# Designing a minibinder against the Carboxydocella tail terminator

The target was the tail terminator from Carboxydocella.

Target sequence: MLIRDIADLIQAGGEGTVGINIFLGQLPVDPDGAVAIYPTGGFKQTLPIPAVKATAQVIIRALGYEDAYNRAWRIFSLLDDGGKGNKISPSGREMVIKAMQPPFFLERDETGRVLFVFNIEIWTGREVAG

Starting binder sequence: SLLERLERASSRLARRFVREFRRRSPGASDEEIYFRARSYADYARWLAARGFSAEEAEREVLEFWRESRSPEERRAAAERLYRKARRR

Modelled complex:
Amino acid sequence: MLIRDIADLIQAGGEGTVGINIFLGQLPVDPDGAVAIYPTGGFKQTLPIPAVKATAQVIIRALGYEDAYNRAWRIFSLLDDGGKGNKISPSGREMVIKAMQPPFFLERDETGRVLFVFNIEIWTGREVAG
Amino acid sequence: SLLERLERASSRLARRFVREFRRRSPGASDEEIYFRARSYADYARWLAARGFSAEEAEREVLEFWRESRSPEERRAAAERLYRKARRR
């Protein structure tokens, strides 16, 4: 699951633990400080080489604006390297990750917690397709 | 105050977002307004780095904010704006 590899990179970068405060495809009520990764687009095959492109959304929730903003930027920096090179997830998956925009304020949820968001494109190569 | 520091330290765009968010959320704290406005100024700077003029980036981000009525619409608008930026 490609978004699991994204979550594993965030965990490896020290910004949470998958299953405790980093979630896939959902944002549970608890804990207040959490990260959720949502798939937002399917795979496309790019000619002349086989490649898979997916898109995902990363949501960062926290009680306060400064905490949420700073954490969002730290997570953003873990994932978007400006095209410097491939990321290798803990599972060994090779990916190129490009942010579509920097983190921006999304909303306050119903209990007043702060949400920031950014979107990413994920390119993965022949190893994943094979 | 935090907003006074923001006004001294930030671009015209950040100040414009402060006014917009204050109008829409008159009870919001200075911290709330500051970080909301800063994140949209970050977005405009991102667009400027991708070939928009400062004026174009400001206009695009304000339009994106004004046209998005819900979190779902805002997510979709952000993707459309990204595709527009890629074509630059």

All structures and binding effects here are model predictions, and experiments might show something different.

## 1. Positions 39, 40, 46 and 64

We begin with four binder substitutions: serine 39 to threonine, tyrosine 40 to phenylalanine, tryptophan 46 to phenylalanine and phenylalanine 64 to isoleucine. Predicted binding was much weaker, and the mutant had no reliable placement on the target.

Ser39, Tyr40 and Phe64 had all touched the target's Phe104, with Ser39 and Tyr40 also hydrogen bonding to its Phe105 backbone. Trp46 had covered the target loop from Met100 to Pro102. These conservative changes may together have spoiled a close fit, so the starting sequence remained the working design.

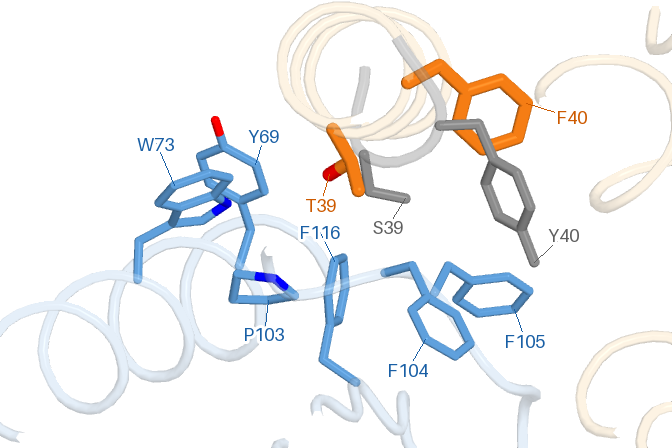
Serine 39 to threonine and tyrosine 40 to phenylalanine near target Tyr69, Phe104 and Phe105, with old side chains gray, new ones orange and target residues blue. These views use one predicted model apiece and draw its polar contacts as dashes; a bond that most other predictions lack is treated as absent in the text.

## 2. Positions 31, 36, 74 and 78

Next came glutamate 31 to isoleucine, arginine 36 to lysine, arginine 74 to alanine and alanine 78 to lysine. The modelled interface deteriorated sharply, leaving no dependable pose.

Arg36 had rested on the target's Tyr65 and Phe105, while Arg74 hydrogen bonded to the backbone of target Leu106, a bond an alanine side chain cannot make. Lysine may also have crowded the spot where Ala78 met target Phe104.

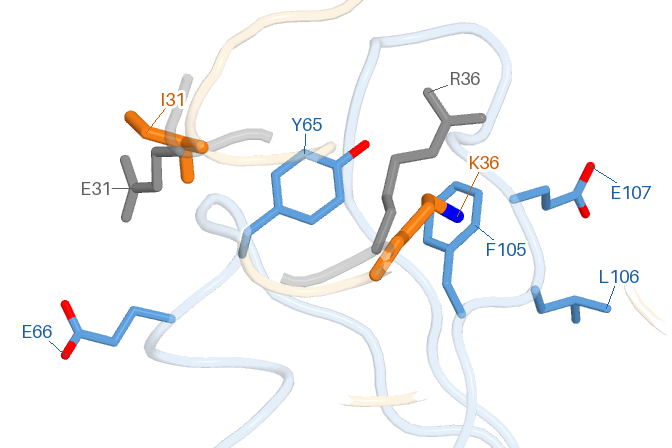
Arginine 36 to lysine and glutamate 31 to isoleucine, overlaid on the earlier pose near target Tyr65, Glu66 and Phe105.

## 3. Position 31

With glutamate 31 to histidine alone, predicted binding became far weaker.

Glu31, on the binder's third helix, had sat near the target's Glu66, so you might expect that removing a negative charge would help. Yet the mutant found no convincing pose, and the old contacts do not explain why.

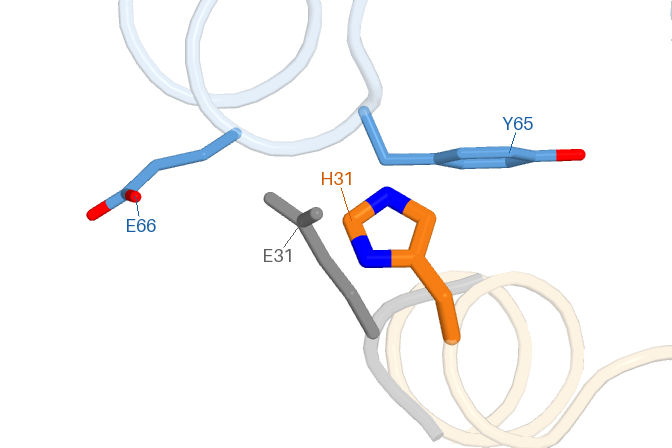
Glutamate 31 to histidine, overlaid on the earlier pose beside target Tyr65 and Glu66.

## 4. Positions 32, 40, 43 and 74

This mutant combined glutamate 32 to valine, tyrosine 40 to isoleucine, tyrosine 43 to phenylalanine and arginine 74 to glutamine. The modelled interface deteriorated badly, and its geometry became uncertain.

Valine could supply neither Glu32's hydrogen bond to target Tyr65 nor its salt bridge to target Arg108. The other three positions had all leaned on the target's Phe104, so several losses may have added up.

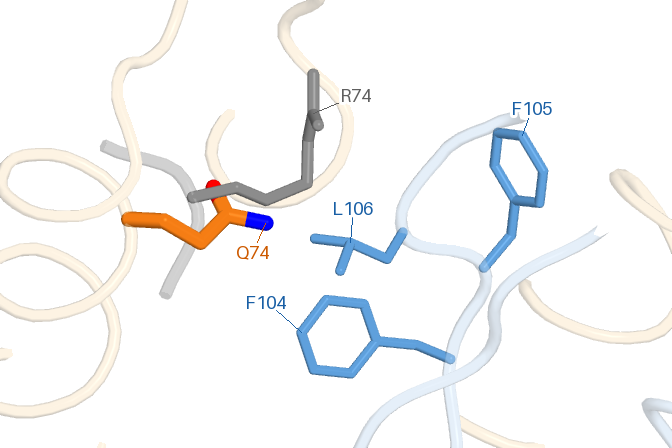
Arginine 74 to glutamine, overlaid on the earlier pose near target Phe104, Phe105 and Leu106.

## 5. Positions 10, 31 and 43

Now take serine 10 to glycine, glutamate 31 to aspartate and tyrosine 43 to methionine. Predicted binding was stronger, and this mutant became the working design.

Position 10, in a loop, had no lasting target contact before or after. The shorter Asp31 only grazed the target's Tyr65, perhaps easing repulsion from its Glu66. Met43 gave up target Gln101 but stayed against Phe104, where a flexible hydrophobic chain may fit well. Elsewhere, the binder's Ala78 reached Gln101, while its Glu32 lost the hydrogen bond to Tyr65. We cannot credit any one substitution.

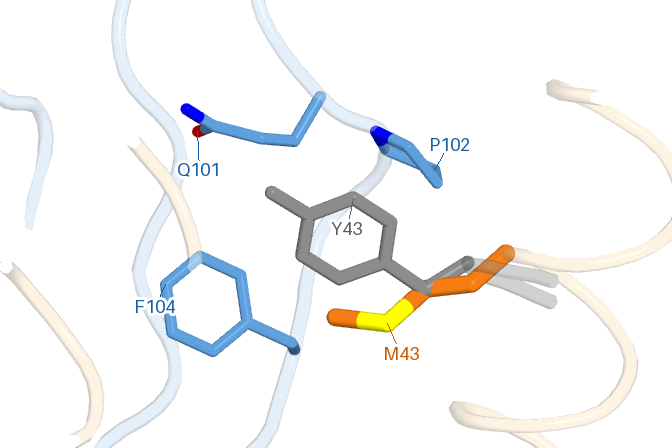
Tyrosine 43 to methionine beside target Gln101, Pro102 and Phe104.

## 6. Position 75

Changing arginine 75 to tyrosine, on the fifth helix, made predicted binding much weaker.

Locally, things looked reasonable: tyrosine kept the hydrogen bond to target Gln57 and the contact with target Leu106. But the binder shifted, Arg36 left target Phe105, Met43 left target Phe104, and Asp42 lost its hydrogen bond to target Trp73. Accommodating the rigid ring probably came at the expense of the third helix.

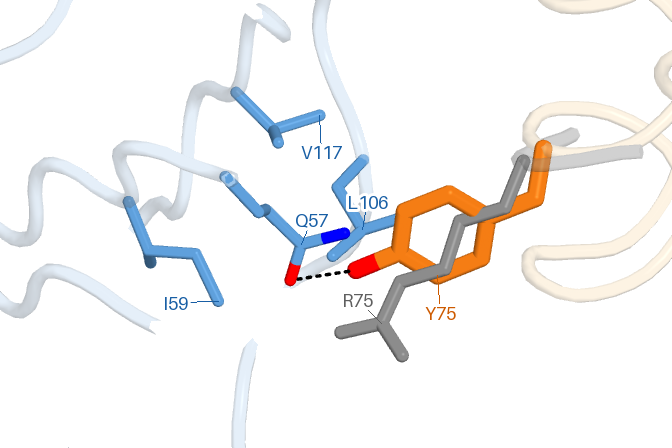
Arginine 75 to tyrosine among target Gln57, Ile59, Leu106 and Val117.

## 7. Position 45

The modelled interface improved with arginine 45 to aspartate, which was carried into the working design.

Neither residue touched the target consistently. The binder's Glu32 regained its hydrogen bond to target Tyr65, while its Arg38 lost one to target Tyr69. That exchange hardly explains the gain, although reversing a charge on the third helix could have acted indirectly.

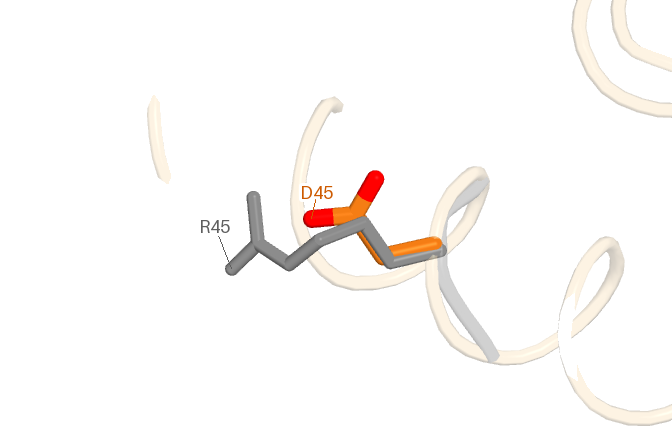
Arginine 45 to aspartate, with no target residue near enough to be drawn.

## 8. Positions 32, 39 and 78

Here the substitutions were glutamate 32 to tyrosine, serine 39 to phenylalanine and alanine 78 to methionine. Predicted binding was far weaker, with no trustworthy arrangement of the complex.

Ser39 had been brushing the target's Tyr69 and Phe104, and Ala78 sat against its Gln101 and Phe104. Both pockets may have lacked room for larger side chains. Tyrosine also removed the charge that paired Glu32 with target Arg108.

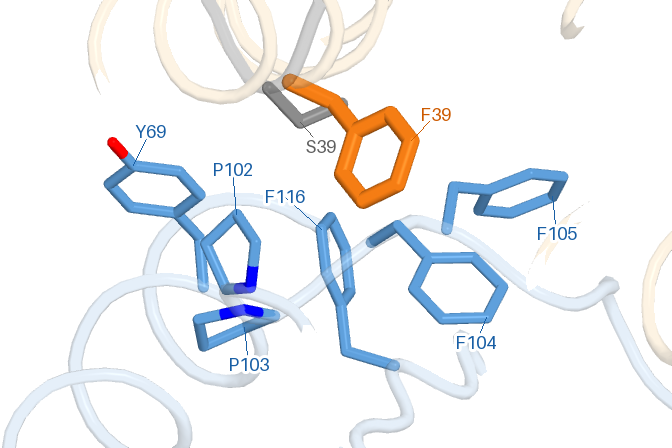
Serine 39 to phenylalanine, overlaid on the earlier pose among target Tyr69, Phe104, Phe105 and Phe116.

## 9. Positions 31, 36, 43 and 82

The next mutant carried aspartate 31 to serine, arginine 36 to lysine, methionine 43 back to tyrosine and tyrosine 82 to glutamate. The modelled interface deteriorated severely, and no clear pose emerged.

Tyr82 had lain against the target's Met100 and hydrogen bonded to its Glu121. Glutamate would put one negative charge beside another there, a plausible culprit. However, the binder's contacts with target Tyr65, Phe104 and Phe105 were also exposed to change, through positions 36 and 43.

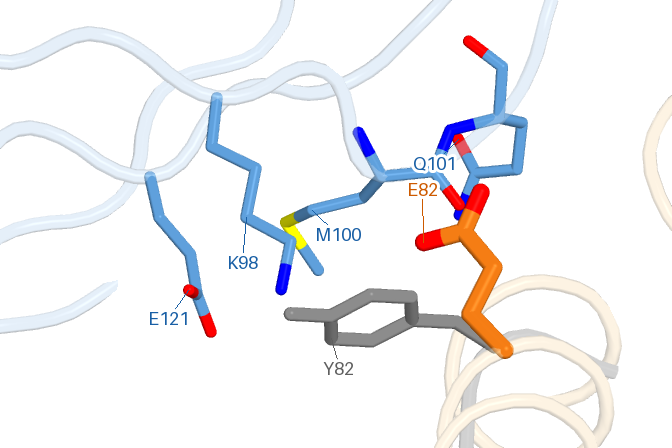
Tyrosine 82 to glutamate, overlaid on the earlier pose near target Lys98, Met100 and Glu121.

## 10. Positions 32, 46, 49 and 82

Consider glutamate 32 to aspartate, tryptophan 46 to tyrosine, alanine 49 to glutamate and tyrosine 82 to leucine. Together they made predicted binding much weaker.

Asp32 kept the hydrogen bond to target Tyr65 but lost the salt bridge to target Arg108. Leu82 still touched target Met100 but, lacking a hydroxyl, let go of Glu121. Tyr46 held the target loop and added a hydrogen bond to the Met100 backbone, while position 49 stayed clear of the target. The lost polar interactions may have outweighed the gains.

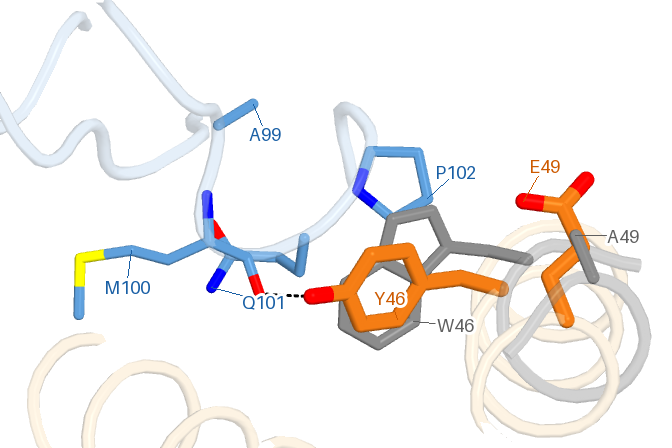
Tryptophan 46 to tyrosine and alanine 49 to glutamate near target Ala99, Met100, Gln101 and Pro102.

## 11. Positions 3, 20, 23 and 75

Then came leucine 3 to glutamate, glutamate 20 to proline, arginine 23 to alanine and arginine 75 to leucine. Predicted binding grew stronger, and all four entered the working design.

Only position 75 made steady target contact. Leucine surrendered the hydrogen bond to target Gln57 and nestled against target Leu106 and Val117. The binder's neighbouring Arg74 gained a hydrogen bond to the target's Phe105 backbone. A compact hydrophobic residue may suit this patch better than arginine or tyrosine, though the substitutions on the first two helices could have contributed.

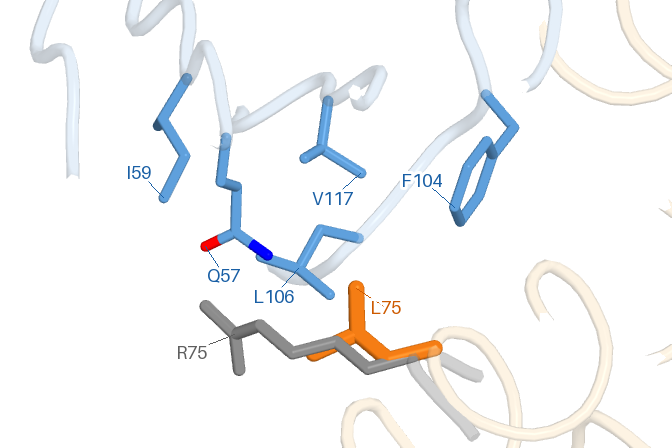
Arginine 75 to leucine among target Gln57, Leu106 and Val117.

## 12. Position 71

With proline 71 to isoleucine, the modelled interface deteriorated greatly.

Isoleucine touched the target's Leu106 and Glu107, just as proline had. But the binder's Arg74 lost both its packing and its hydrogen bond with target Phe105, even as Ser39 gained a bond to that backbone. Proline's rigidity may have helped position the start of the fifth helix.

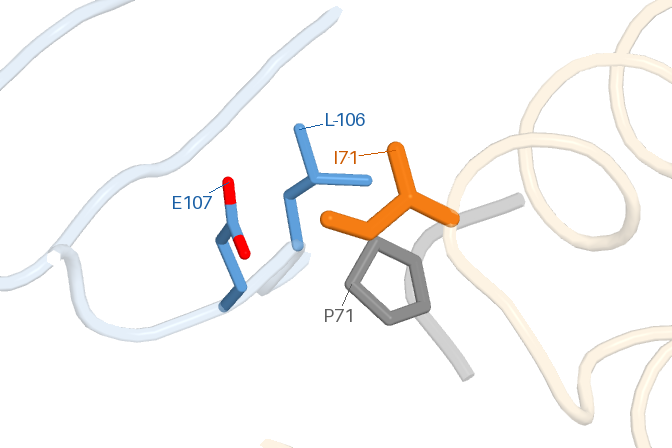
Proline 71 to isoleucine beside target Leu106 and Glu107.

## 13. Position 32

Glutamate 32 to methionine left predicted binding far weaker, and the binder could no longer be placed reliably.

By this stage Glu32 lay against the target's Tyr65 and hydrogen bonded to it, without a steady salt bridge. Methionine has similar reach but no carboxylate, which suggests that polar chemistry mattered here.

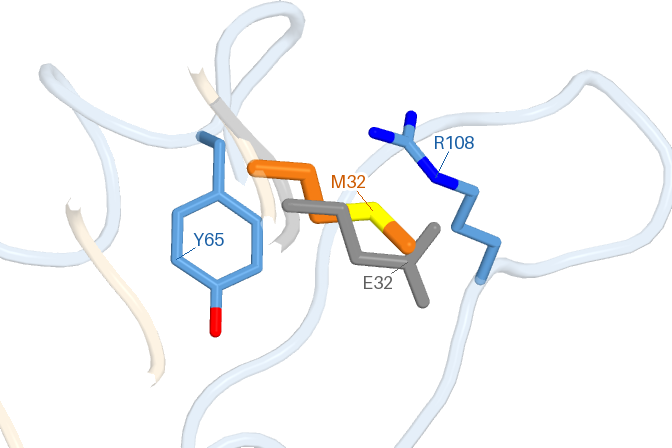
Glutamate 32 to methionine near target Tyr65 and Arg108.

## 14. Positions 21, 31, 43 and 78

This mutant brought together phenylalanine 21 to tyrosine, aspartate 31 back to glutamate, methionine 43 to phenylalanine and alanine 78 to proline. The modelled interface deteriorated markedly.

Position 21 remained out of contact, and Glu31 settled against target Tyr65. Phe43 traded target Phe104 for Gln101. Pro78 lost the backbone hydrogen bond to target Gln101, and proline can also distort a helix. Despite some new contacts elsewhere, the binder's Asp42 lost its bond to target Trp73, suggesting a wider disturbance.

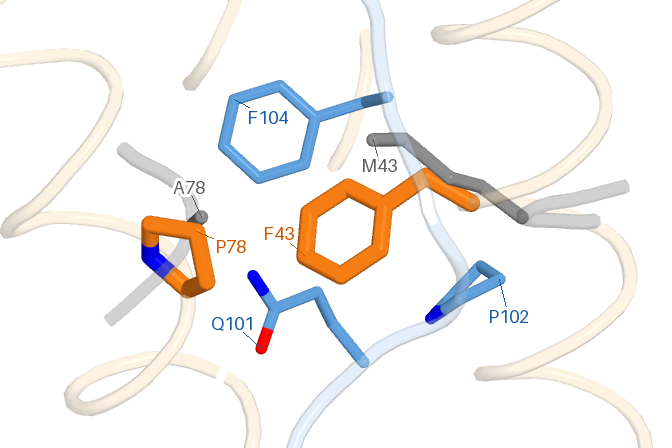
Alanine 78 to proline and methionine 43 to phenylalanine beside target Gln101, Pro102 and Phe104.

## 15. Position 35

Predicted binding was much weaker after phenylalanine 35 to glycine.

The ring had spanned Tyr65, Glu66 and Tyr69 on the target's helix, whereas glycine only skimmed Tyr65. The binder's Glu32 and Arg74 also lost hydrogen bonds, to target Tyr65 and Phe105 respectively. Glycine probably left a cavity and may have loosened the third helix.

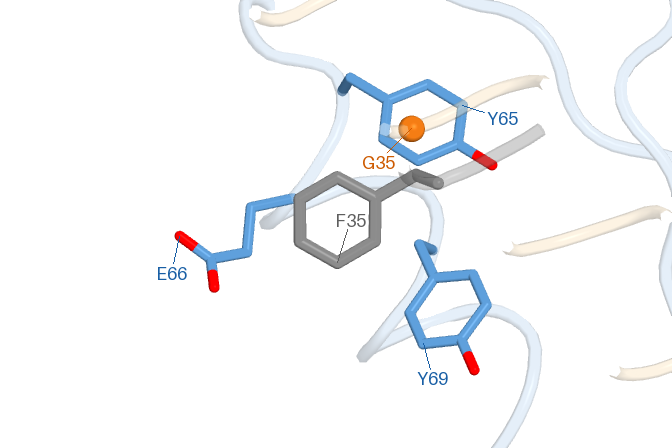
Phenylalanine 35 to glycine beside target Tyr65, Glu66 and Tyr69.

## 16. Position 38

For arginine 38 to tryptophan, the modelled interface deteriorated drastically, with no credible pose.

Arg38 had lain along the target's Tyr69. A flexible, positively charged side chain can sit favourably over an aromatic ring, and the bulky, neutral indole may have been unable to take its place.

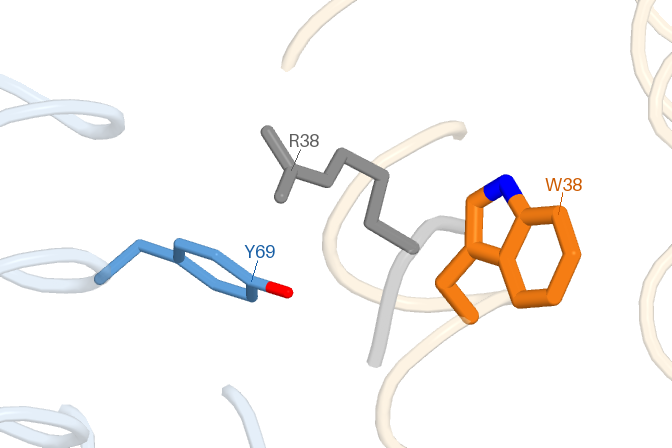
Arginine 38 to tryptophan, shown with target Tyr69.

## 17. Positions 38, 42, 71 and 82

Here we had arginine 38 to methionine, aspartate 42 to methionine, proline 71 to tyrosine and tyrosine 82 to alanine. Predicted binding was far weaker, and the docking was unresolved.

Methionine could not reproduce Asp42's hydrogen bonds to target Tyr69 and Trp73, nor could alanine replace Tyr82 at target Met100 and Glu121. Arg38 and Pro71 had already proved sensitive on their own, so the blame cannot be narrowed down.

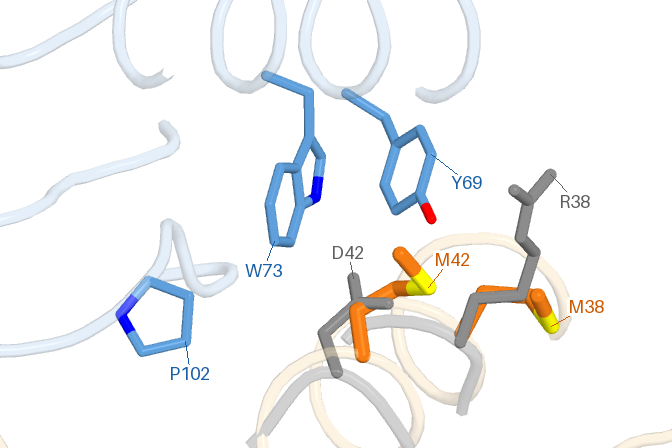
Aspartate 42 to methionine and arginine 38 to methionine near target Tyr69, Trp73 and Pro102.

## What the predictions favor

The best design was mutant 11, which also carried the substitutions from mutants 5 and 7. Its predicted binding was much stronger than the starting design's, and its interface was modelled with confidence.

Final binder sequence: SLEERLERAGSRLARRFVRPFRARSPGASDDEIYFRARSYADMADWLAARGFSAEEAEREVLEFWRESRSPEERLAAAERLYRKARRR

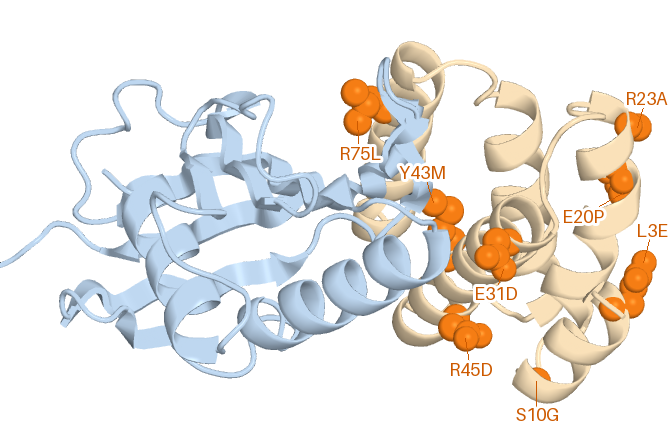
The final complex, with the target pale blue, the binder pale orange and side chains that differ from the start as orange spheres.

So what did this target want? Along its helix, the predictions favored a binder with Glu32 bonding to Tyr65, aromatic Phe35 spanning Tyr65 and Tyr69, and Arg38 lying on Tyr69. Single substitutions supported all three. The binder's Asp42 added hydrogen bonds to target Tyr69 and Trp73, though it was never tested alone.

Across the target's loop and strands, the favored binder offered hydrophobic Met43, Trp46, Phe64 and Leu75, rigid Pro71, and small residues at 39 and 78. Its Arg36 rested on target Phe105, Arg74 bonded to that strand's backbone, and Tyr82 and Arg86 engaged target Glu121. Most of these preferences rest on contacts or combined substitutions and are less certain.

The predictions argued against histidine at binder position 31, methionine at 32, glycine at 35, isoleucine at 71 and bulky rings at 38 or 75. They also suggested caution with any substitution that preserves its own contacts while pulling the rest of the binder out of place.